# Fitting an antibody to a charged face of ferrous iron transport protein A

A surface that mixes acidic, basic and oily side chains poses an awkward problem. Each charge that a binder covers needs a partner to replace the water it loses, while each nonpolar patch needs a cover of matching shape. Ferrous iron transport protein A from Helcobacillus massiliensis presented such a site, with arginines and glutamates on its strands and a proline and a phenylalanine in a nearby loop.

Target sequence, possibly one domain of the protein: MTDSTLLSAPLFCELVLAAAHPDPGLRLRLGEMGLRPGSRLRVVQRTVGGGRVIEVASTRIALDRRTCRALAAAESAHAA

Starting antibody Fv: VH: QVQLTESGPGLVAPSQSLSITCTVSGFSLTVSAVHWVRQPPGKGLEWLVVIVARGEEHYNSALKSRLSISKDNSKSQVFLKMNSLQTDDTAMYYCARGSTMAYWGQGTTLTVSS VL: DIELTQSPATLSVTPGDSVSLSCRASQSIEEHLHWYQQKSHESPRLLIKYASTLLSGIPSRFSGSGSGTDFTLSINSVETEDFGMYFCQQNYNFPYTFGGGTKLEIK

Here is the predicted structure of the unmutated complex.
Amino acid sequence: MTDSTLLSAPLFCELVLAAAHPDPGLRLRLGEMGLRPGSRLRVVQRTVGGGRVIEVASTRIALDRRTCRALAAAESAHAA
Amino acid sequence: QVQLTESGPGLVAPSQSLSITCTVSGFSLTVSAVHWVRQPPGKGLEWLVVIVARGEEHYNSALKSRLSISKDNSKSQVFLKMNSLQTDDTAMYYCARGSTMAYWGQGTTLTVSS
Amino acid sequence: DIELTQSPATLSVTPGDSVSLSCRASQSIEEHLHWYQQKSHESPRLLIKYASTLLSGIPSRFSGSGSGTDFTLSINSVETEDFGMYFCQQNYNFPYTFGGGTKLEIK
Repeated sequence: MTDSTLLSAPLFCELVLAAAHPDPGLRLRLGEMGLRPGSRLRVVQRTVGGGRVIEVASTRIALDRRTCRALAAAESAHAA
Repeated sequence: QVQLTESGPGLVAPSQSLSITCTVSGFSLTVSAVHWVRQPPGKGLEWLVVIVARGEEHYNSALKSRLSISKDNSKSQVFLKMNSLQTDDTAMYYCARGSTMAYWGQGTTLTVSS
Repeated sequence: DIELTQSPATLSVTPGDSVSLSCRASQSIEEHLHWYQQKSHESPRLLIKYASTLLSGIPSRFSGSGSGTDFTLSINSVETEDFGMYFCQQNYNFPYTFGGGTKLEIK
């Protein structure tokens, strides 16, 4: 089964975060940085440890692989 | 309904420049990437360039010095320019939409011949 | 640049045969491998995205598998409408690249 997460996203693809992180503490911290369900974001870099650098509201955030695996996101659907 | 339509000059002399336009409908260029892909007669597909939603451009490494891409979001148009055309640039030129290139135009033929 | 090598170059079969087409990447592209069909005088048609996800409207006789560097497109019981060119394509890193193609032709 392939879940659409920050790990599977192509680089520079416009995405929308589908769900908050399941851990309450990390959820709060990510929310303070602008990363909440409905946030527009994109992945701009893959890191050596398997994590990702994401861009949200012109800010770049480095997230480790485990955190990226837990963040569901989908390609923006407003095509029509 | 998502549609892409390519238009171009058809026939161009060597050493001249190509200008072709992709006109899109059913989606916004502010949220979707558009790619150019070409196919010489009887040959495979060659990816040329993309302009992503935010306007960044990424080019085929071998052709970068001769290519440029731009867009006009309000007119729903993407523009490809290629300089210093040679006969081996003869091909069908397609535009395609999205990170997985799921939607394609029907293509426009370019012939480079004296 | 990530190079994709498709094999075989040509595959001659009789309708009803089952076939597998290979695509090999020069470095790991995880699951970022997509398969296209192209019939004569038509635009490419996306069949499978992300190695194994079948697009809506594509017959279930098509399937894809693989990850990393080795990928396979399988057609169970080839139909006459399946003859044409098949290309793999990666969107793992820019520049995007296509494989050289496999021609599926009637024997």

All structures and binding outcomes here are computational predictions, and none was measured in an experiment. H: and L: mark the antibody's heavy and light chains, each numbered sequentially, and residues without a prefix belong to the target. Each candidate was made from the working design, the best so far, and compared with it.

## Contacts across the heavy and light chains

The first candidate combined H:Phe27→Ile/H:Val52→Tyr/L:Tyr92→Ala. H:Phe27, in CDR-H1, had shared a backbone hydrogen bond with Ala79, and H:Val52, in CDR-H2, had grazed Phe12 and Arg42. L:Tyr92, in CDR-L3, had rested against Arg46 and hydrogen-bonded to it through its backbone. The candidate ranked far lower, and no reliable binding arrangement emerged. Crowding at H:52 or loss of the ring beside Arg46 could have been responsible.

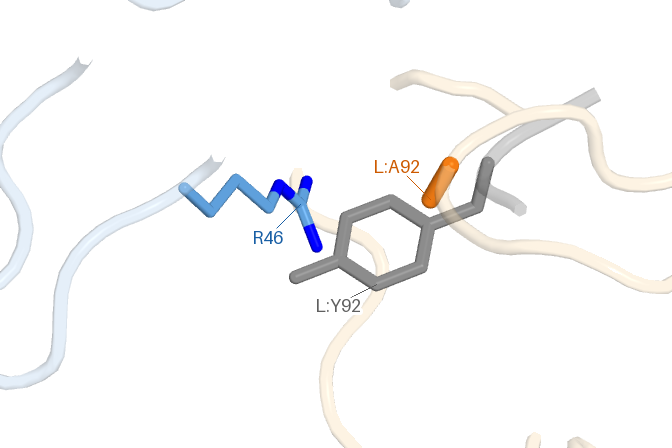
L:Tyr92→Ala beside Arg46, with the old side chain in gray, the new one in orange and the target in blue. Throughout, dashed lines are the polar contacts of just the one model drawn; only those that persist from model to model count as bonds in the text.

H:Arg54→Ser changed a CDR-H2 residue that had formed salt bridges with Glu14 and Glu55 and lain against Glu14 and the like-charged Arg42. Predicted affinity fell sharply, and the antibody could not be placed with confidence. Serine probably offered neither the reach nor the charge to engage two carboxylates.

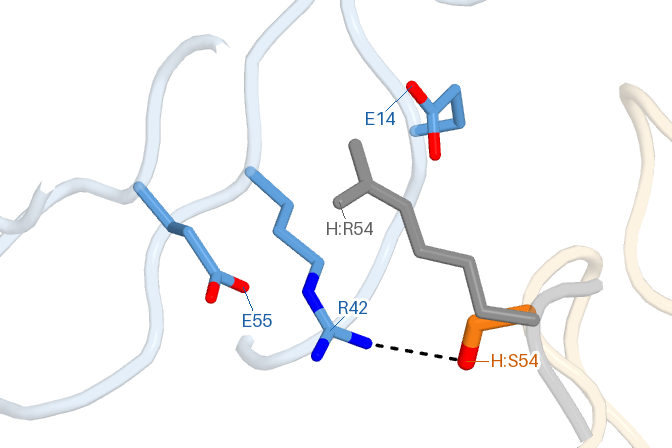
H:Arg54→Ser with Glu14, Arg42 and Glu55.

Next came H:Gly26→Trp/H:Ser99→Arg/L:Phe94→Leu. H:Gly26 had brushed Ala79 and Ala80, and L:Phe94 had leaned on Phe12. H:Ser99, in CDR-H3, had nestled against Pro10 and Cys13 while hydrogen-bonding to Glu75. The predicted effect was negative. In a different pose, the tryptophan found no stable partner, the leucine still met Phe12, and the arginine kept only Pro10. Arginine may have been too long for the serine's niche, although it was not tested alone.

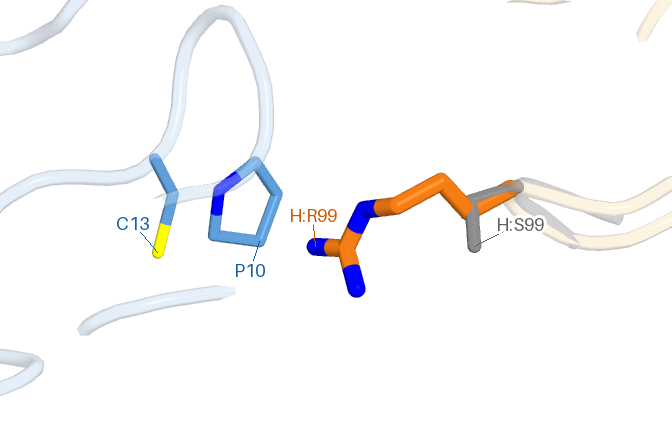
H:Ser99→Arg near Pro10 and Cys13, with the old binder laid onto the new pose.

H:Phe27→Leu/H:Glu56→Ala/H:His58→Leu altered the residue bonded to Ala79 and two in CDR-H2, where H:Glu56 had paired with Arg42 and H:His58 had sat against Phe12. This candidate ranked much lower and yielded no trustworthy pose. Removing a salt bridge and a ring together plausibly undermined the loop's hold, but the individual costs were unknown.

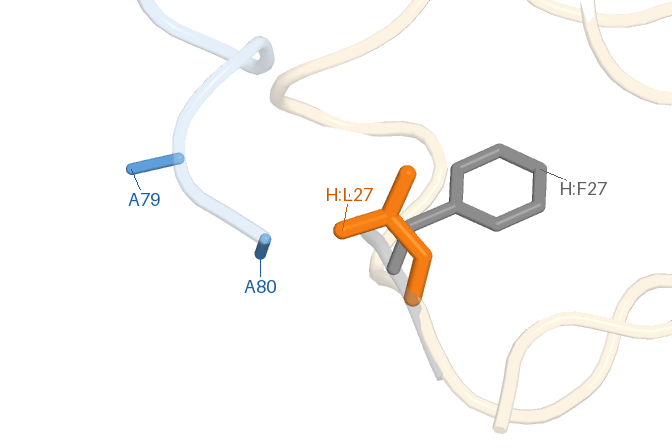
H:Phe27→Leu near Ala79 and Ala80.

## CDR-H1 and the surroundings of Phe12

H:Phe27→Ser/H:Val31→Leu/H:Ala33→Ser lay entirely within CDR-H1. Besides the backbone bond from H:Phe27 to Ala79, these residues had offered little: H:Val31 had skimmed Glu14, Arg40, Ser76 and His78, and H:Ala33 had made no lasting contact. Predicted affinity rose, and the candidate became the working design. H:Leu31 now packed against Ala79, H:Ser27 only grazed it, and H:Ser33 stayed clear of the target. The loop may have settled more comfortably, but no single substitution could be credited.

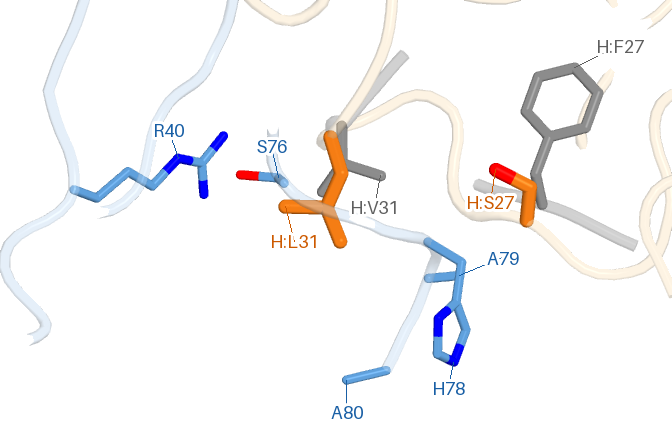
H:Val31→Leu/H:Phe27→Ser with Arg40, Ser76, His78, Ala79 and Ala80.

H:His58→Phe replaced a ring that, in this working design, only just reached Phe12. The predicted effect was positive, and the substitution was carried forward. The new phenyl ring packed against Phe12, as did H:Glu56. A larger, less polar ring probably made a better cover for the target's aromatic side chain.

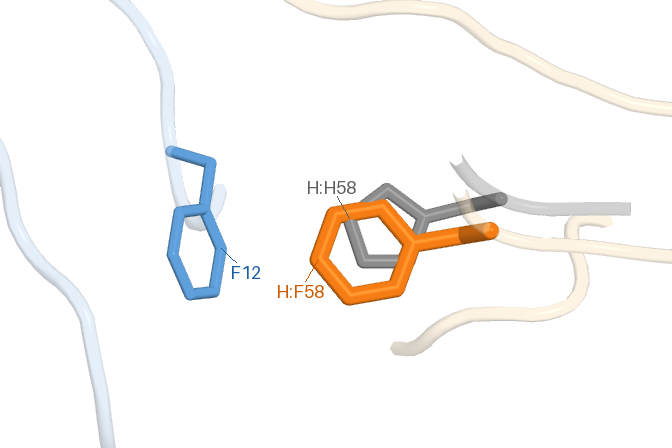
H:His58→Phe beside Phe12.

In H:Leu31→Asp/H:Glu57→Gln/L:Asn93→Glu, the leucine had by now been making only faint contact with Glu14, Arg40 and Ser76. H:Glu57 had lacked a steady partner, and L:Asn93 had hydrogen-bonded to Arg46. The candidate ranked about level and was not adopted. H:Asp31 gained a salt bridge with Arg40, but neither of the other new residues engaged the target, and H:Glu56 left Phe12. Gains and losses may have cancelled, or each may have been small.

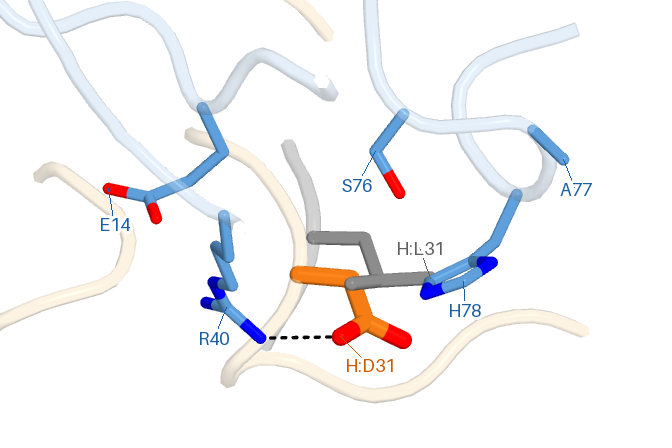
H:Leu31→Asp with Glu14, Arg40, Ser76, Ala77 and His78.

## The loop bearing Pro10 and Phe12

H:Ser99→Lys/L:Asn91→Val/L:Tyr92→Asp involved both CDR3 loops. H:Ser99 had touched Pro10, Cys13 and Glu75, L:Asn91 had rested on Pro10, and L:Tyr92 had held Arg46. Predicted affinity fell steeply. The lysine did form a salt bridge with Glu75 and the aspartate another with Arg46, while the valine's backbone bonded to Arg46. However, the pose shifted: H:Ala53 left Glu14, L:His32 lost its hydrogen bond to the Ser8 backbone, and H:Glu56 moved off Phe12 and near the like-charged Glu55. The new charge pairs apparently could not make up for the disturbed fit.

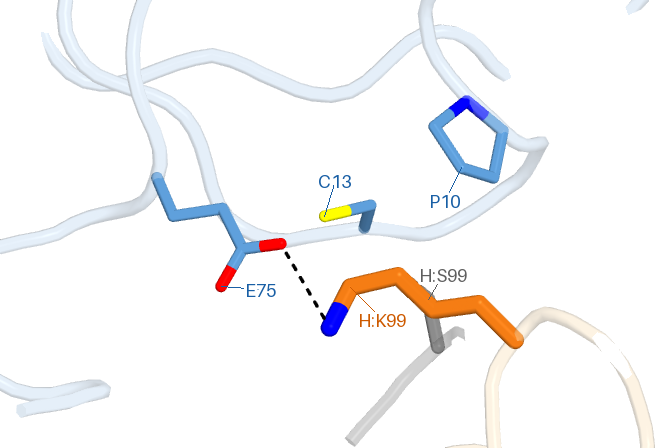
H:Ser99→Lys with Pro10, Cys13 and Glu75.

With H:Phe58→Pro, the ring lying against Phe12 was exchanged on its own. The candidate ranked far below the working design. Proline made no consistent contact with the target, probably because it lacked the reach, and its constrained backbone may also have distorted the end of CDR-H2.

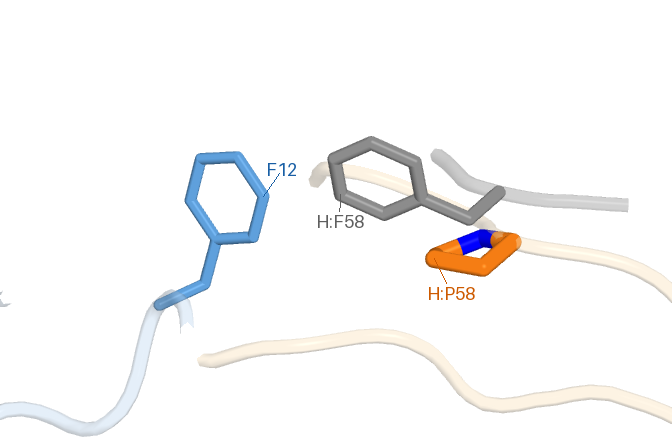
H:Phe58→Pro beside Phe12.

## CDR-H2 and the charged strands

H:Arg54→Tyr/H:Glu56→Thr/H:Arg97→Lys involved three charged residues. H:Arg54 had bridged Glu14 and Glu55, close to Arg40 and Arg42. H:Glu56 had paired with Arg42 and touched Phe12, whereas H:Arg97 had made no regular contact. The predicted effect was strongly negative. Tyrosine still packed against Glu14 and Arg42, threonine merely grazed Arg42, and lysine brushed His78. All of the CDR-H2 salt bridges were gone, and H:Ser99 and L:Asn91 lost their packing on Pro10. This suggested that bulk could not stand in for complementary charge.

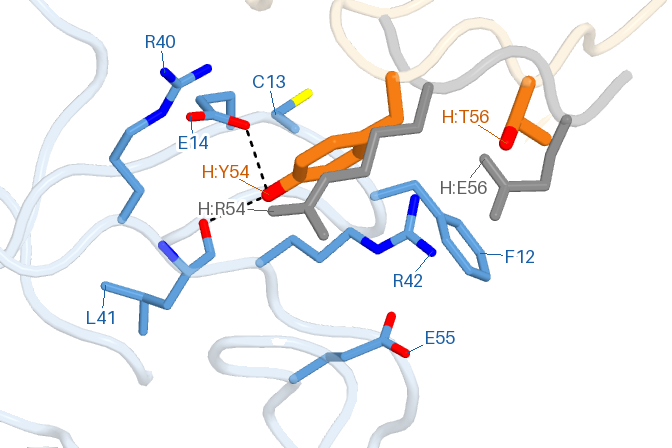
H:Arg54→Tyr/H:Glu56→Thr with Phe12, Cys13, Glu14, Arg40, Leu41, Arg42 and Glu55.

Another candidate carried H:Gly26→Ala/H:Glu56→Asp/L:Tyr50→Pro. The glycine had lightly touched Ala79, the glutamate had engaged Arg42 and Phe12, and the tyrosine, in CDR-L2, had skimmed Ser8 and Pro10. Predicted affinity was essentially unchanged, so the working design stood. Aspartate preserved both of the glutamate's contacts, alanine brushed His78 and Ala79, and proline had no steady partner. A shorter acid seemed sufficient at H:56, and the other two positions appeared peripheral.

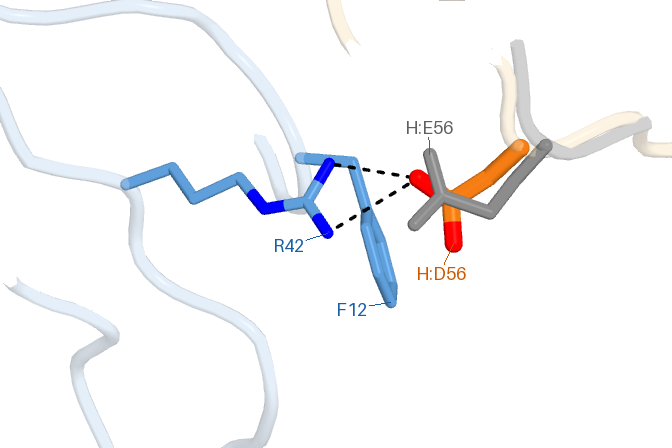
H:Glu56→Asp with Phe12 and Arg42.

H:Arg54→Gly removed the side chain that had linked Glu14 and Glu55 alongside Arg40 and Arg42. This candidate ranked lower. Glycine made only a glancing contact with Arg42, although H:Val52 now packed against Phe12. The two salt bridges were probably worth more than any relief from repulsion by the target's arginines.

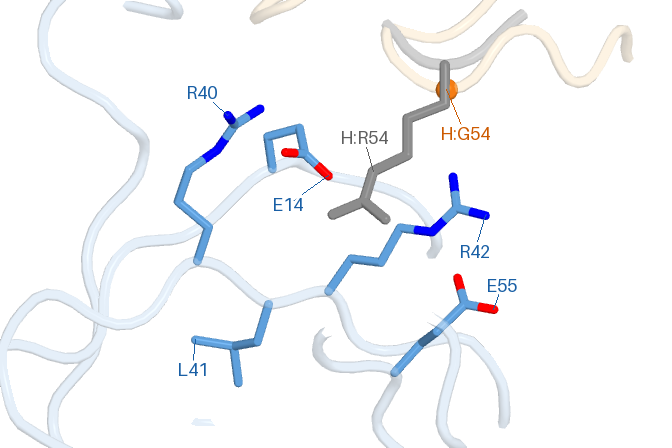
H:Arg54→Gly with Glu14, Arg40, Leu41, Arg42 and Glu55.

## The CDR-H1 rim and CDR-L3

H:Leu31→Thr put a smaller, polar residue where leucine had grazed Glu14, Arg40 and Ser76. The predicted effect was neutral, and leucine was retained. Threonine lightly touched Glu14 and Ser76, suggesting that little depended on a hydrophobic side chain here.

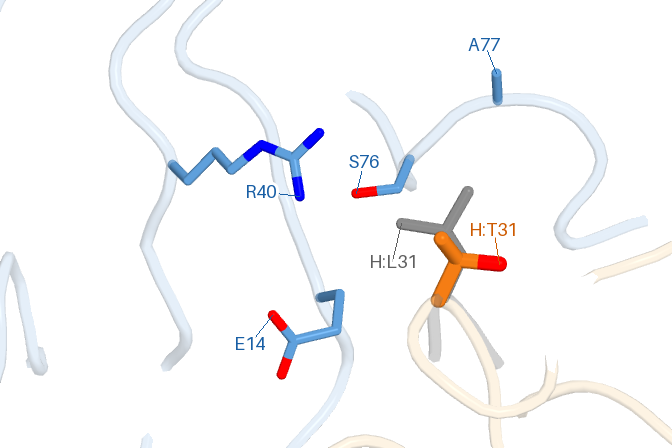
H:Leu31→Thr with Glu14, Arg40, Ser76 and Ala77.

H:Leu31→Gln exchanged the same loosely placed leucine for a longer amide. It ranked about equal and was not kept. Glutamine brushed Glu14, Arg40 and His78 without forming a hydrogen bond, as might be expected at a solvent-exposed rim.

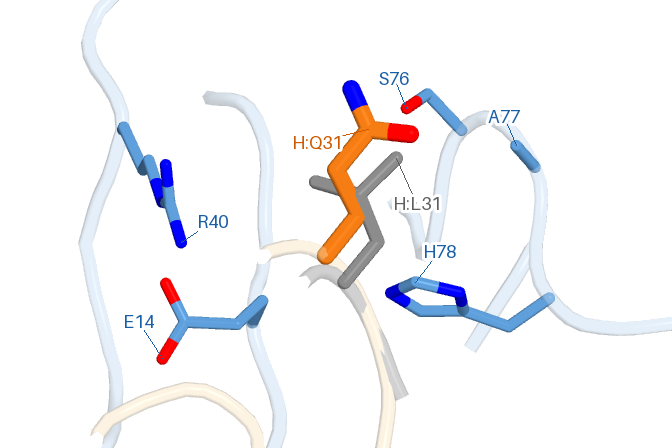
H:Leu31→Gln with Glu14, Arg40, Ser76, Ala77 and His78.

H:Leu31→Tyr/H:Arg54→Asn/L:Asn93→Ile changed that rim residue, the arginine bridging Glu14 and Glu55, and the asparagine bonded to Arg46. Predicted affinity fell a long way. Tyrosine packed against Arg40 and hydrogen-bonded to it, but H:Asn54 scarcely reached Arg42, and isoleucine made no lasting contact. H:Glu56 also left Phe12, and L:Asn91 left Pro10. Given the single substitutions at H:54, loss of the arginine was the likeliest main cause.

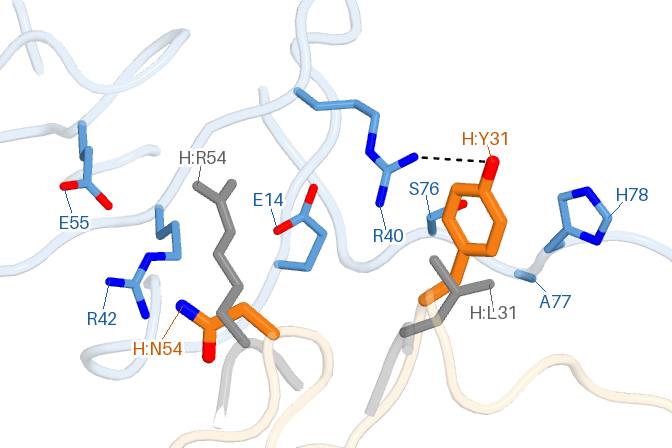
H:Leu31→Tyr/H:Arg54→Asn with Glu14, Arg40, Arg42, Glu55, Ser76, Ala77 and His78.

L:Phe94→Trp enlarged a CDR-L3 ring that had been in only slight contact with Leu11 and Phe12 in the working design. The candidate ranked much lower. Tryptophan touched the same residues just as lightly, and H:Glu56 lost its packing on Phe12. These small differences did not explain so large a drop, though the bigger ring may have crowded neighboring antibody residues.

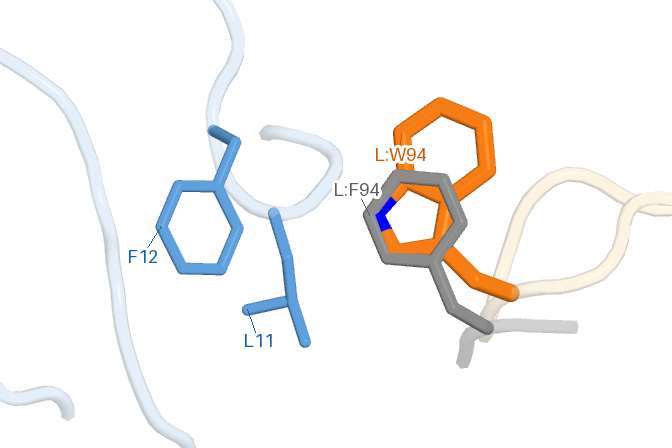
L:Phe94→Trp with Leu11 and Phe12.

## The complete interface

The best design overall carried H:Phe27→Ser/H:Val31→Leu/H:Ala33→Ser/H:His58→Phe. It ranked far higher than the starting antibody, and its interface was predicted with confidence.

Its sequence: VH: QVQLTESGPGLVAPSQSLSITCTVSGSSLTLSSVHWVRQPPGKGLEWLVVIVARGEEFYNSALKSRLSISKDNSKSQVFLKMNSLQTDDTAMYYCARGSTMAYWGQGTTLTVSS VL: DIELTQSPATLSVTPGDSVSLSCRASQSIEEHLHWYQQKSHESPRLLIKYASTLLSGIPSRFSGSGSGTDFTLSINSVETEDFGMYFCQQNYNFPYTFGGGTKLEIK

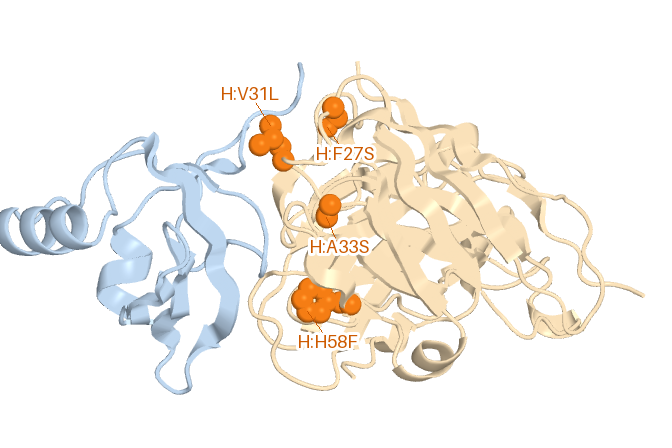
The whole final complex, with the target in pale blue, the binder in pale orange and the side chains that differ from the start as orange spheres.

Above all, the predictions favored a CDR-H2 that matched the target's charges and covered Phe12. That meant arginine at H:54 for Glu14 and Glu55, an acid of either length at H:56 for Arg42, and phenylalanine at H:58. The evidence was firmest at H:54 and H:58, where substitutions were tested singly.

Elsewhere, the models favored keeping a small, polar serine at H:99 against Pro10, Cys13 and Glu75, and tyrosine at L:92 against Arg46, although both were changed only in combinations. L:Asn91 on Pro10, L:Asn93 on Arg46, L:His32 on Ser8 and the salt bridge from L:Glu30 to Arg52 completed the light chain's contribution. In CDR-H1, the three substitutions were favored as a set, and H:31 tolerated varied side chains.

The predictions argued against uncharged residues at H:54, proline at H:58 and tryptophan at L:94, and more tentatively against long basic side chains at H:99. They also favored preserving the existing fit over adding salt bridges, since no candidate that introduced a new charged side chain ranked higher.